# Editing an antibody Fv against a Bacillota Se/S carrier-like protein

A largely helical site that mixes hydrophobic side chains with polar and charged ones poses two problems at once: a binder must cover the nonpolar surface while providing partners for the polar groups it buries. The site here belongs to a putative Se/S carrier protein-like domain-containing protein from Bacillota, and the sequence may represent just one domain.

Target sequence: MLHYLLMCRSLTYAQRASRALERIGITAIITKAPKSATGQGCSYCVKVSEKNLTRSIATLNTAGLGPTRIFLVLDDGSVQEVS

Starting Fv: VH: QVQLQQSGPGLVKPSGTLSLTCAVSGASLASDYYSSWVRQSPGRGLEWIGGIFSDGITYYSPSLKSRVTMSVDQPKNQFSLHLTSVTAADTAVYYCARFNYVSSYWGQGTLVTVSS VL: DIQLTQSPSSLSVSVGDRVTITCRASQAINKFLAWYQQKPGKAPKLLLYAASNLQSGVPSRFSGSGSGTDFTLTISSLQPEDFATYYCQHGLGTRFFGGGTKVEIK

A model of the two together, with the target as the first chain:
Amino acid sequence: MLHYLLMCRSLTYAQRASRALERIGITAIITKAPKSATGQGCSYCVKVSEKNLTRSIATLNTAGLGPTRIFLVLDDGSVQEVS
Amino acid sequence: QVQLQQSGPGLVKPSGTLSLTCAVSGASLASDYYSSWVRQSPGRGLEWIGGIFSDGITYYSPSLKSRVTMSVDQPKNQFSLHLTSVTAADTAVYYCARFNYVSSYWGQGTLVTVSS
Amino acid sequence: DIQLTQSPSSLSVSVGDRVTITCRASQAINKFLAWYQQKPGKAPKLLLYAASNLQSGVPSRFSGSGSGTDFTLTISSLQPEDFATYYCQHGLGTRFFGGGTKVEIK
Repeated sequence: MLHYLLMCRSLTYAQRASRALERIGITAIITKAPKSATGQGCSYCVKVSEKNLTRSIATLNTAGLGPTRIFLVLDDGSVQEVS
Repeated sequence: QVQLQQSGPGLVKPSGTLSLTCAVSGASLASDYYSSWVRQSPGRGLEWIGGIFSDGITYYSPSLKSRVTMSVDQPKNQFSLHLTSVTAADTAVYYCARFNYVSSYWGQGTLVTVSS
Repeated sequence: DIQLTQSPSSLSVSVGDRVTITCRASQAINKFLAWYQQKPGKAPKLLLYAASNLQSGVPSRFSGSGSGTDFTLTISSLQPEDFATYYCQHGLGTRFFGGGTKVEIK
């Protein structure tokens, strides 16, 4: 199932981003960034479905919670940066 | 194929209201697209006017926000632009457009002239 | 408000030339920048999204780079069909355009 990972600056930003999206009816699951995509360190992402990417980015950017990086997760589990 | 078809009058009197409609085929307004209006004065660059999502989230250009209203008509799969109190400065080609993160679809453009 | 400043405003070039167009944002916008091509009498066409990702069907001679405030569109070897006006455009939500760069035949 295709989905996007919206990388956040911190867990706190991910929590704020998730709440902002949930307020407008977007399911936004906090998850850790894939190690293959980020290299070292612990980074948090908000997972959104393919159909919600545009509204998510618009909402977060307007709230000052815009993602730093965006990854597409393909059906085969591969991760592609699209930012 | 997603297609955007514009309609509306091409001549508006000063102080009147500019009204345009964009009909979308090949996709639902409920899809993850941002329905927007962009204009271009003759021989000039592109100016974003505003946009609306199907859930009602709306953004307007700060320079136009006091005069602009956008709406969606989900049963007709259309979205519309209204710009009030027009002057000659509002003469432009008006485009409807739908954007997602990776693509854009544009209408054919409508030249709207504001003239007595 | 985010303002986008394109330079140059126009270029006079020949087929085969390398073309470089810049777009500078008034504040950091990560990679939320798109590039459009517009020919006279036509609607704009998306070339690149997220600064560097080619839209489907766009020739590989087009490339983009940048993050933050400084962005570049490059045409590695200009073709006759590339004479057009190019616009940068910021992101999602608000959608501000740069002033455009007209690429003309020398």

Antibody residues are marked VH or VL and numbered sequentially along each chain, rather than by an antibody scheme. All structures are computed, and every statement about binding is a prediction drawn from them, not a measurement.

Variant 1. Phenylalanine in place of VH Val102 is predicted to be beneficial. The valine, in CDR-H3, has no stable contact with the target, whereas the ring reaches target Tyr4, Leu53 and Val82. Covering this hydrophobic patch probably outweighs the loss of a hydrogen bond from VL Asn53 to the backbone of target Val82. The edit is carried forward.

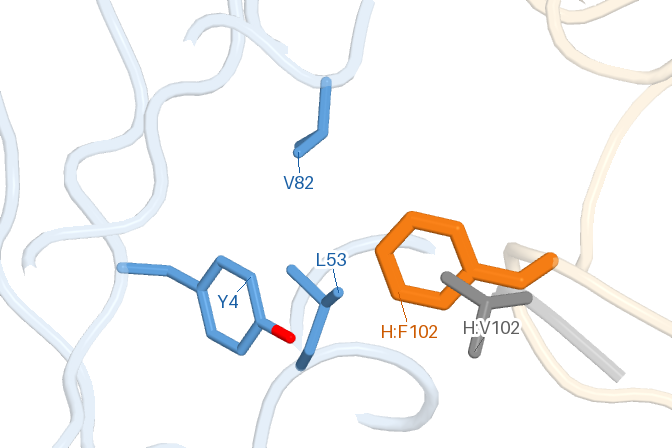
Phenylalanine (orange) in place of VH Val102 (gray), with target Tyr4, Leu53 and Val82 in blue. Dashes in these pictures mark polar contacts in a single prediction; the discussion ignores those that don't recur across predictions.

Variant 2. With leucine in place of VL Gly93, predicted affinity is lower than for the best design so far. This CDR-L3 glycine only grazes target Ala58 and Thr62. Leucine rests against that alanine, but VH Asp55 and VH Ile57 lose their packing against target Arg55 and Ile24, respectively. The added bulk may shift the fit.

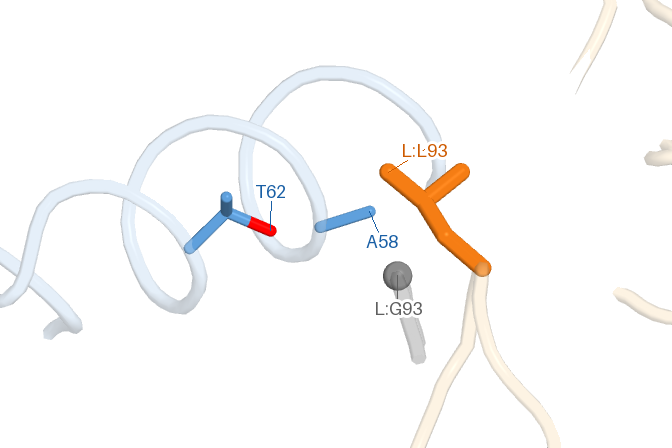
Leucine in place of VL Gly93, beside target Ala58 and Thr62.

Variant 3. Glycine in place of VH Asp32, valine in place of VH Tyr101, glutamine in place of VH Phe102 and methionine in place of VL Leu92 together come out far behind in the prediction. No reliable complex emerges. The aspartate normally hydrogen-bonds to the target backbone and the other three cover hydrophobic surface, so several losses could contribute.

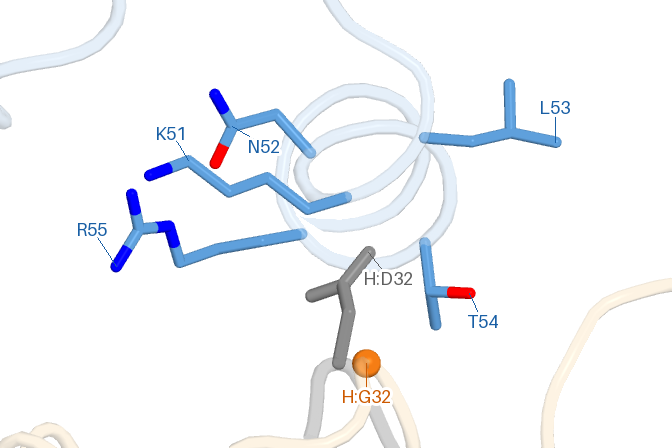
Glycine in place of VH Asp32, overlaid on the earlier pose beside target Lys51 through Arg55.

Variant 4. Glutamine in place of VH Ile57 is predicted to be neutral. The CDR-H2 isoleucine touches target Ile24 and Arg55. Glutamine keeps only the arginine contact, and VH Asp55 stops packing there, which suggests that the lost contacts matter little. Isoleucine stays.

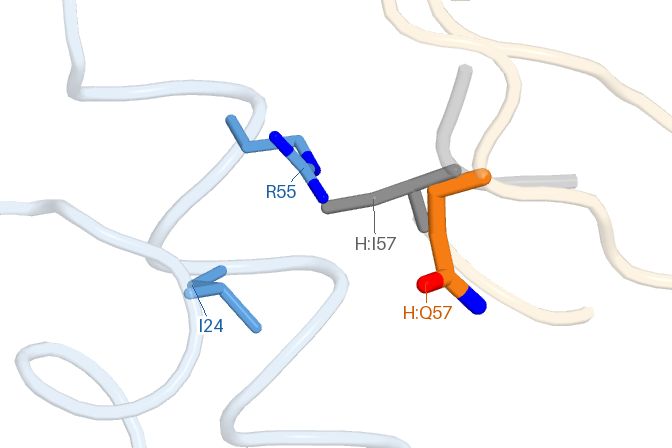
Glutamine in place of VH Ile57, with target Ile24 and Arg55.

Variant 5. Tyrosine in place of VH Asn100 is predicted to be strongly deleterious. The compact CDR-H3 asparagine sits against target Thr54. A ring may not fit there, although the variant gives no dependable structure to confirm this.

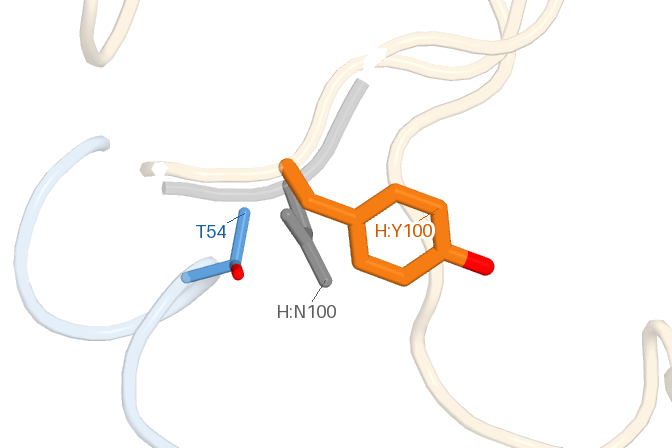
Tyrosine in place of VH Asn100, overlaid on the earlier pose near target Thr54.

Variant 6. With asparagine in place of VH Phe53, tryptophan in place of both VL Phe32 and VL Gly93, and histidine in place of VL Gly91, predicted affinity is much lower. VH Phe53 ordinarily covers target Thr54, Arg55 and Ala58, while VL Phe32 meets target Ile57, Asn61, Pro67 and Ile70. Removing one ring and enlarging three other residues could cause both gaps and crowding, but the new arrangement is uncertain.

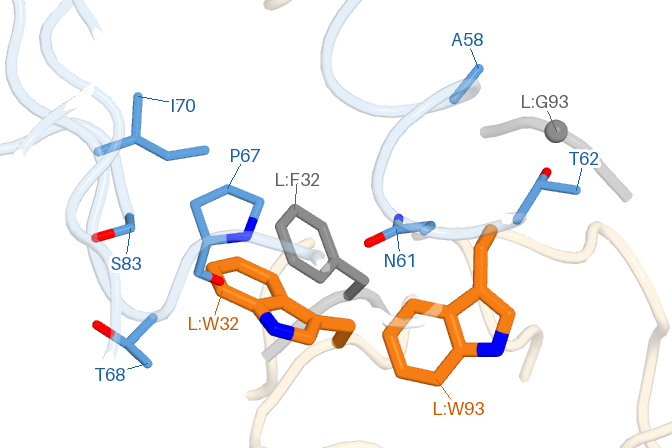
Tryptophan in place of VL Phe32 and VL Gly93, overlaid on the earlier pose near target Ala58, Asn61, Thr62, Pro67 and Ile70.

Variant 7. Glycine in place of VH Tyr59, lysine in place of VH Asn100, and isoleucine in place of both VH Phe102 and VL Leu92 fall far behind in the prediction. The original residues span the site, from target Tyr4 across Thr54 to Thr62. The variant cannot be placed reliably, and no single edit can be blamed.

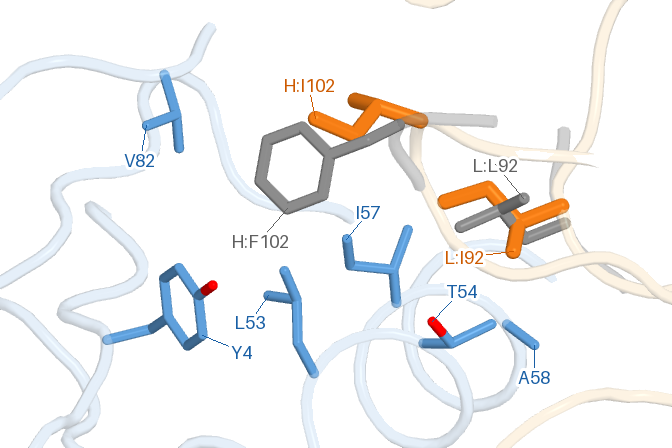
Isoleucine in place of VL Leu92 and VH Phe102, overlaid on the earlier pose with target Tyr4, Leu53, Thr54, Ile57, Ala58 and Val82.

Variant 8. Glutamine in place of VH Asp32 lowers predicted affinity. This CDR-H1 aspartate hydrogen-bonds to the backbone of target Leu53, Thr54 and Arg55. Glutamine makes none of these bonds and retains only packing against target Lys51, while VL Phe32 loses contact with target Ile57. A short carboxylate probably suits this run of backbone amides better than a longer, neutral group.

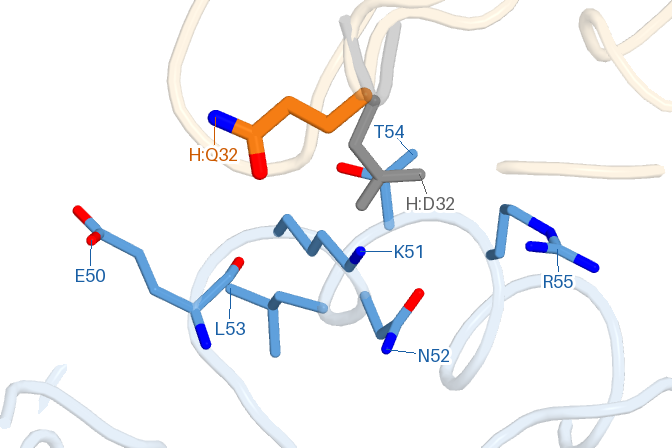
Glutamine in place of VH Asp32, beside target Glu50 through Arg55.

Variant 9. Isoleucine in place of VH Asp32 is predicted to be strongly deleterious, with no trustworthy bound structure. Its branched hydrocarbon side chain cannot accept hydrogen bonds, supporting the inference that this position needs precisely placed polar atoms.

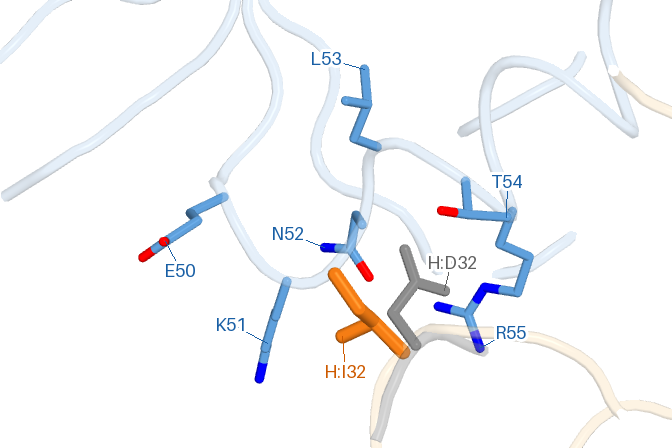
Isoleucine in place of VH Asp32, overlaid on the earlier pose beside target Glu50 through Arg55.

Variant 10. Leucine in place of VH Tyr59 comes out far behind in the prediction. The CDR-H2 tyrosine leans on target Thr62, while leucine makes no lasting contact. VH Ile57 also leaves target Ile24, and the VH Tyr101 backbone loses its hydrogen bond to target Thr54. The ring may therefore help seat the wider interface.

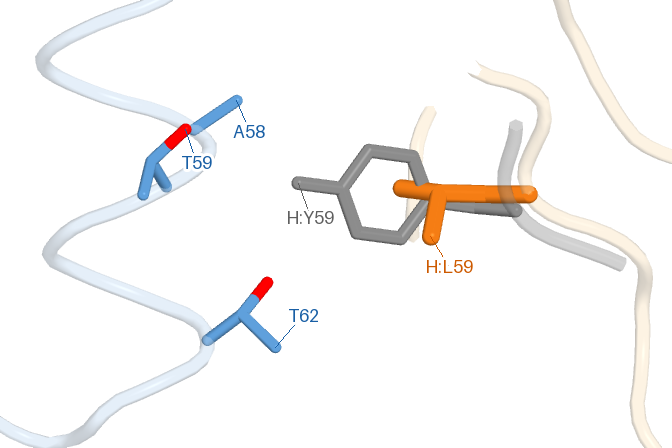
Leucine in place of VH Tyr59, with target Ala58, Thr59 and Thr62.

Variant 11. Valine in place of VH Phe53, tryptophan in place of VH Tyr59, tyrosine in place of VH Phe99 and lysine in place of VL Gly93 give much lower predicted affinity. The original residues line the target's helical face from Thr54 to Thr62, the last two only brushing it. Without a credible complex, their separate effects remain unexplained.

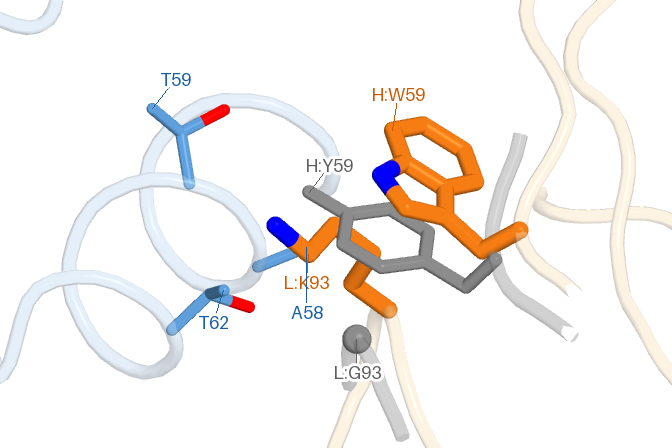
Lysine in place of VL Gly93 and tryptophan in place of VH Tyr59, overlaid on the earlier pose near target Ala58, Thr59 and Thr62.

Variant 12. Phenylalanine in place of VH Asn100 is predicted to be strongly deleterious. Like tyrosine, it leaves the binding geometry unresolved. The shared ring, rather than tyrosine's hydroxyl, may be the obstacle beside target Thr54, though losing the amide could also matter.

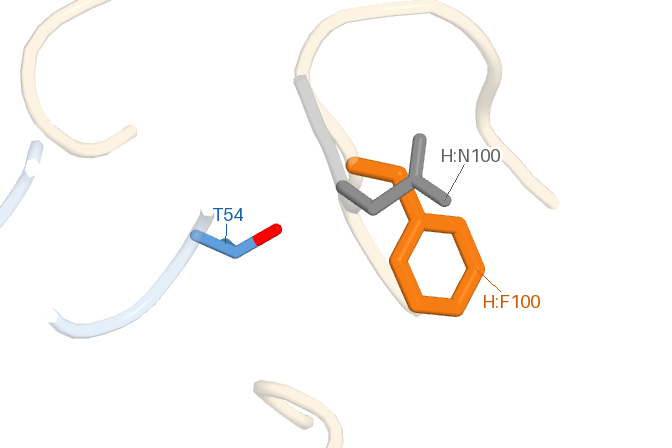
Phenylalanine in place of VH Asn100, overlaid on the earlier pose near target Thr54.

Variant 13. Phenylalanine in place of VL Leu92 leaves predicted affinity about the same. Both side chains cover target Thr54, Ile57 and Ala58 from CDR-L3, so extra size seems to add little. VH Asp32 gains packing against target Leu53, while VH Asn100 loses it against target Thr54. The edit is not kept.

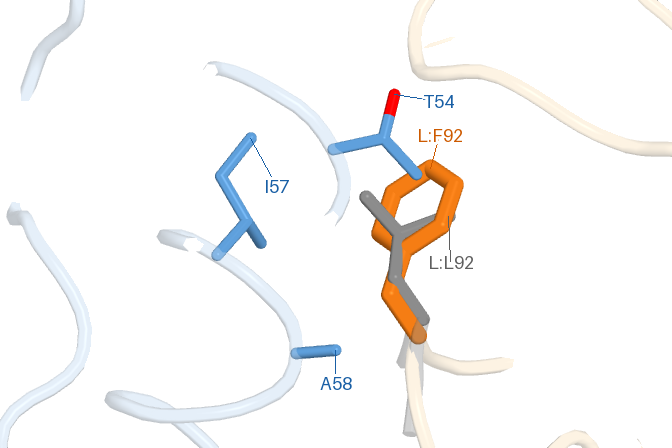
Phenylalanine in place of VL Leu92, with target Thr54, Ile57 and Ala58.

Variant 14. Valine in place of VH Phe53 is predicted to be deleterious. The CDR-H2 ring spans target Thr54, Arg55 and Ala58, but valine reaches only the arginine. The VH Tyr101 backbone also loses its bond to target Thr54. Hydrophobicity without sufficient reach appears inadequate here.

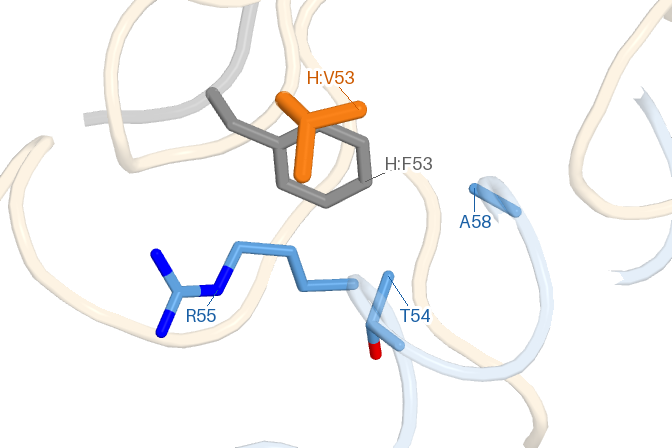
Valine in place of VH Phe53, with target Thr54, Arg55 and Ala58.

Variant 15. Valine in place of VL Leu92 comes out ahead in the prediction. It keeps contact with target Ile57 and Ala58 but releases Thr54. Nearby, VL Phe32 trades target Ile57 for Thr68 and Ser83, and VL Asn30 exchanges a hydrogen bond to the target Pro67 backbone for packing against target Thr68. The shorter side chain may let CDR-L1 settle differently. This becomes the best design so far.

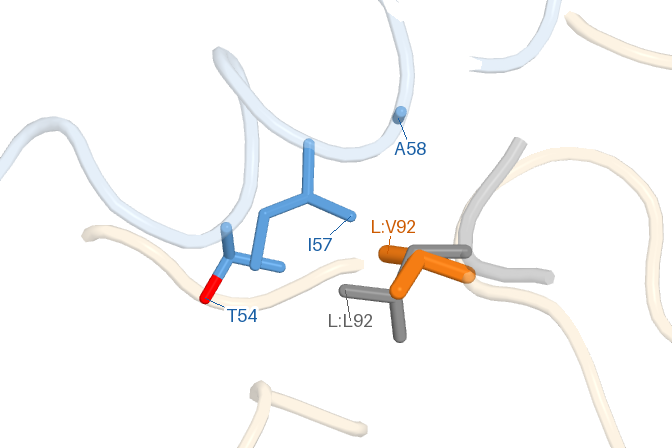
Valine in place of VL Leu92, with target Thr54, Ile57 and Ala58.

Variant 16. With serine in place of VH Asp32, isoleucine in place of VH Asp55, glycine in place of VH Asn100 and valine in place of VL Ala50, predicted affinity is far lower. The replaced residues supply, in order, bonds to the target backbone, a salt bridge to target Arg55, and packing against target Thr54 and Ser83. No convincing complex forms in the model. Earlier variants make the VH Asp32 edit a suspect, but it is not isolated here.

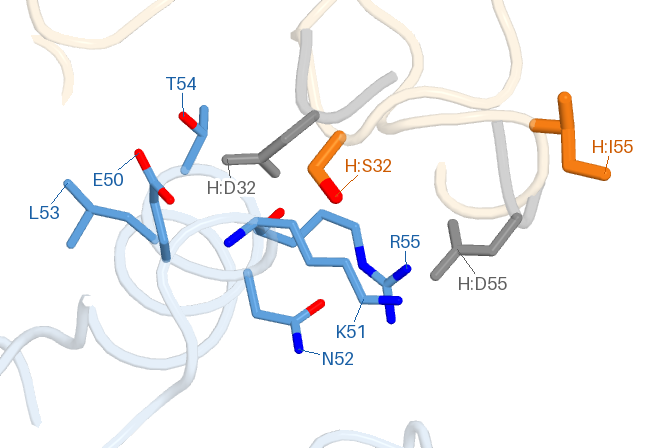
Serine in place of VH Asp32 and isoleucine in place of VH Asp55, overlaid on the earlier pose beside target Glu50 through Arg55.

Variant 17. Leucine in place of VH Tyr34, threonine in place of VH Asp55, glutamine in place of VL Phe32 and isoleucine in place of VL Arg95 are together predicted to be beneficial. Glutamine trades the ring's packing against target Pro67, Thr68, Ile70 and Ser83 for a hydrogen bond to target Asn61. Threonine still touches target Arg55, without the salt bridge, and the other two positions have no persistent target contact before or after. VL Asn30 regains its bond to target Pro67 and VL Val92 reaches target Thr54, while VH Tyr59 leaves target Thr62. Pairing the two amides may help, but the gain belongs to the set, and all four edits are kept.

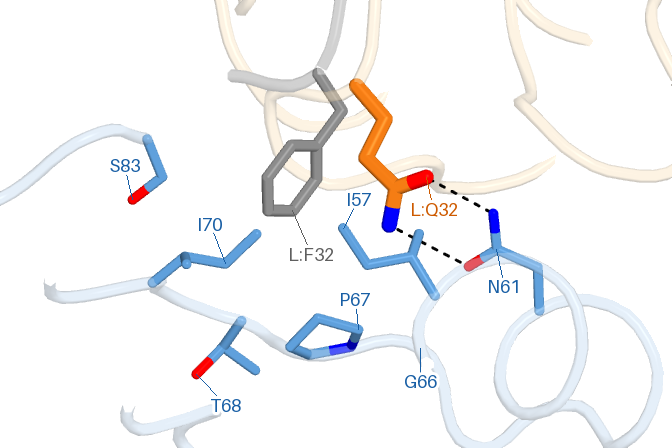
Glutamine in place of VL Phe32, with target Ile57, Asn61, Pro67, Thr68, Ile70 and Ser83.

Variant 17, which also carries VH Phe102 and VL Val92, is the best design overall. It has a confidently modelled interface and comes out far ahead of the starting Fv in the prediction.

Final Fv: VH: QVQLQQSGPGLVKPSGTLSLTCAVSGASLASDYLSSWVRQSPGRGLEWIGGIFSTGITYYSPSLKSRVTMSVDQPKNQFSLHLTSVTAADTAVYYCARFNYFSSYWGQGTLVTVSS VL: DIQLTQSPSSLSVSVGDRVTITCRASQAINKQLAWYQQKPGKAPKLLLYAASNLQSGVPSRFSGSGSGTDFTLTISSLQPEDFATYYCQHGVGTIFFGGGTKVEIK

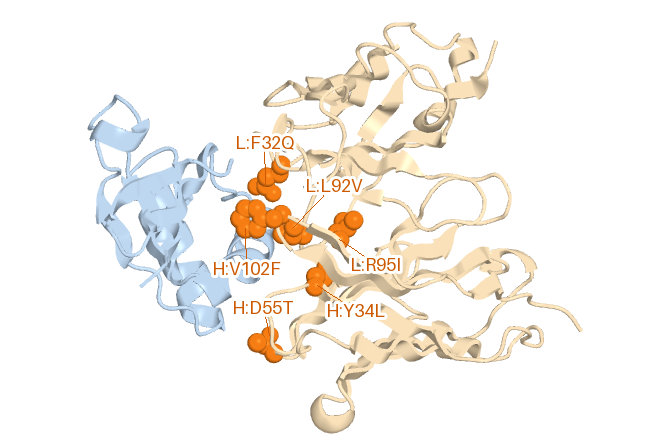
The final complex, with the target pale blue, the Fv pale orange and side chains that differ from the start as orange spheres.

The predictions favor a polar anchor surrounded by well-sized hydrophobic groups. VH Asp32 supplies a short carboxylate to the backbone of target Leu53 through Arg55, with compact VH Asn100 beside target Thr54. Aromatic VH Phe53 and VH Tyr59 cover the helical face, while VH Tyr101 and VH Phe102 cover target Tyr4, Leu53, Ile57, Ile70 and Val82. Small, hydrophobic VL Val92 is preferred to leucine, and VL Gln32 is supported only as part of its combination, which also does without the salt bridge to target Arg55. The predictions argue against replacing VH Asp32, putting a ring at VH position 100, exchanging the CDR-H2 aromatics for smaller aliphatic residues, or adding bulk at VL Gly93.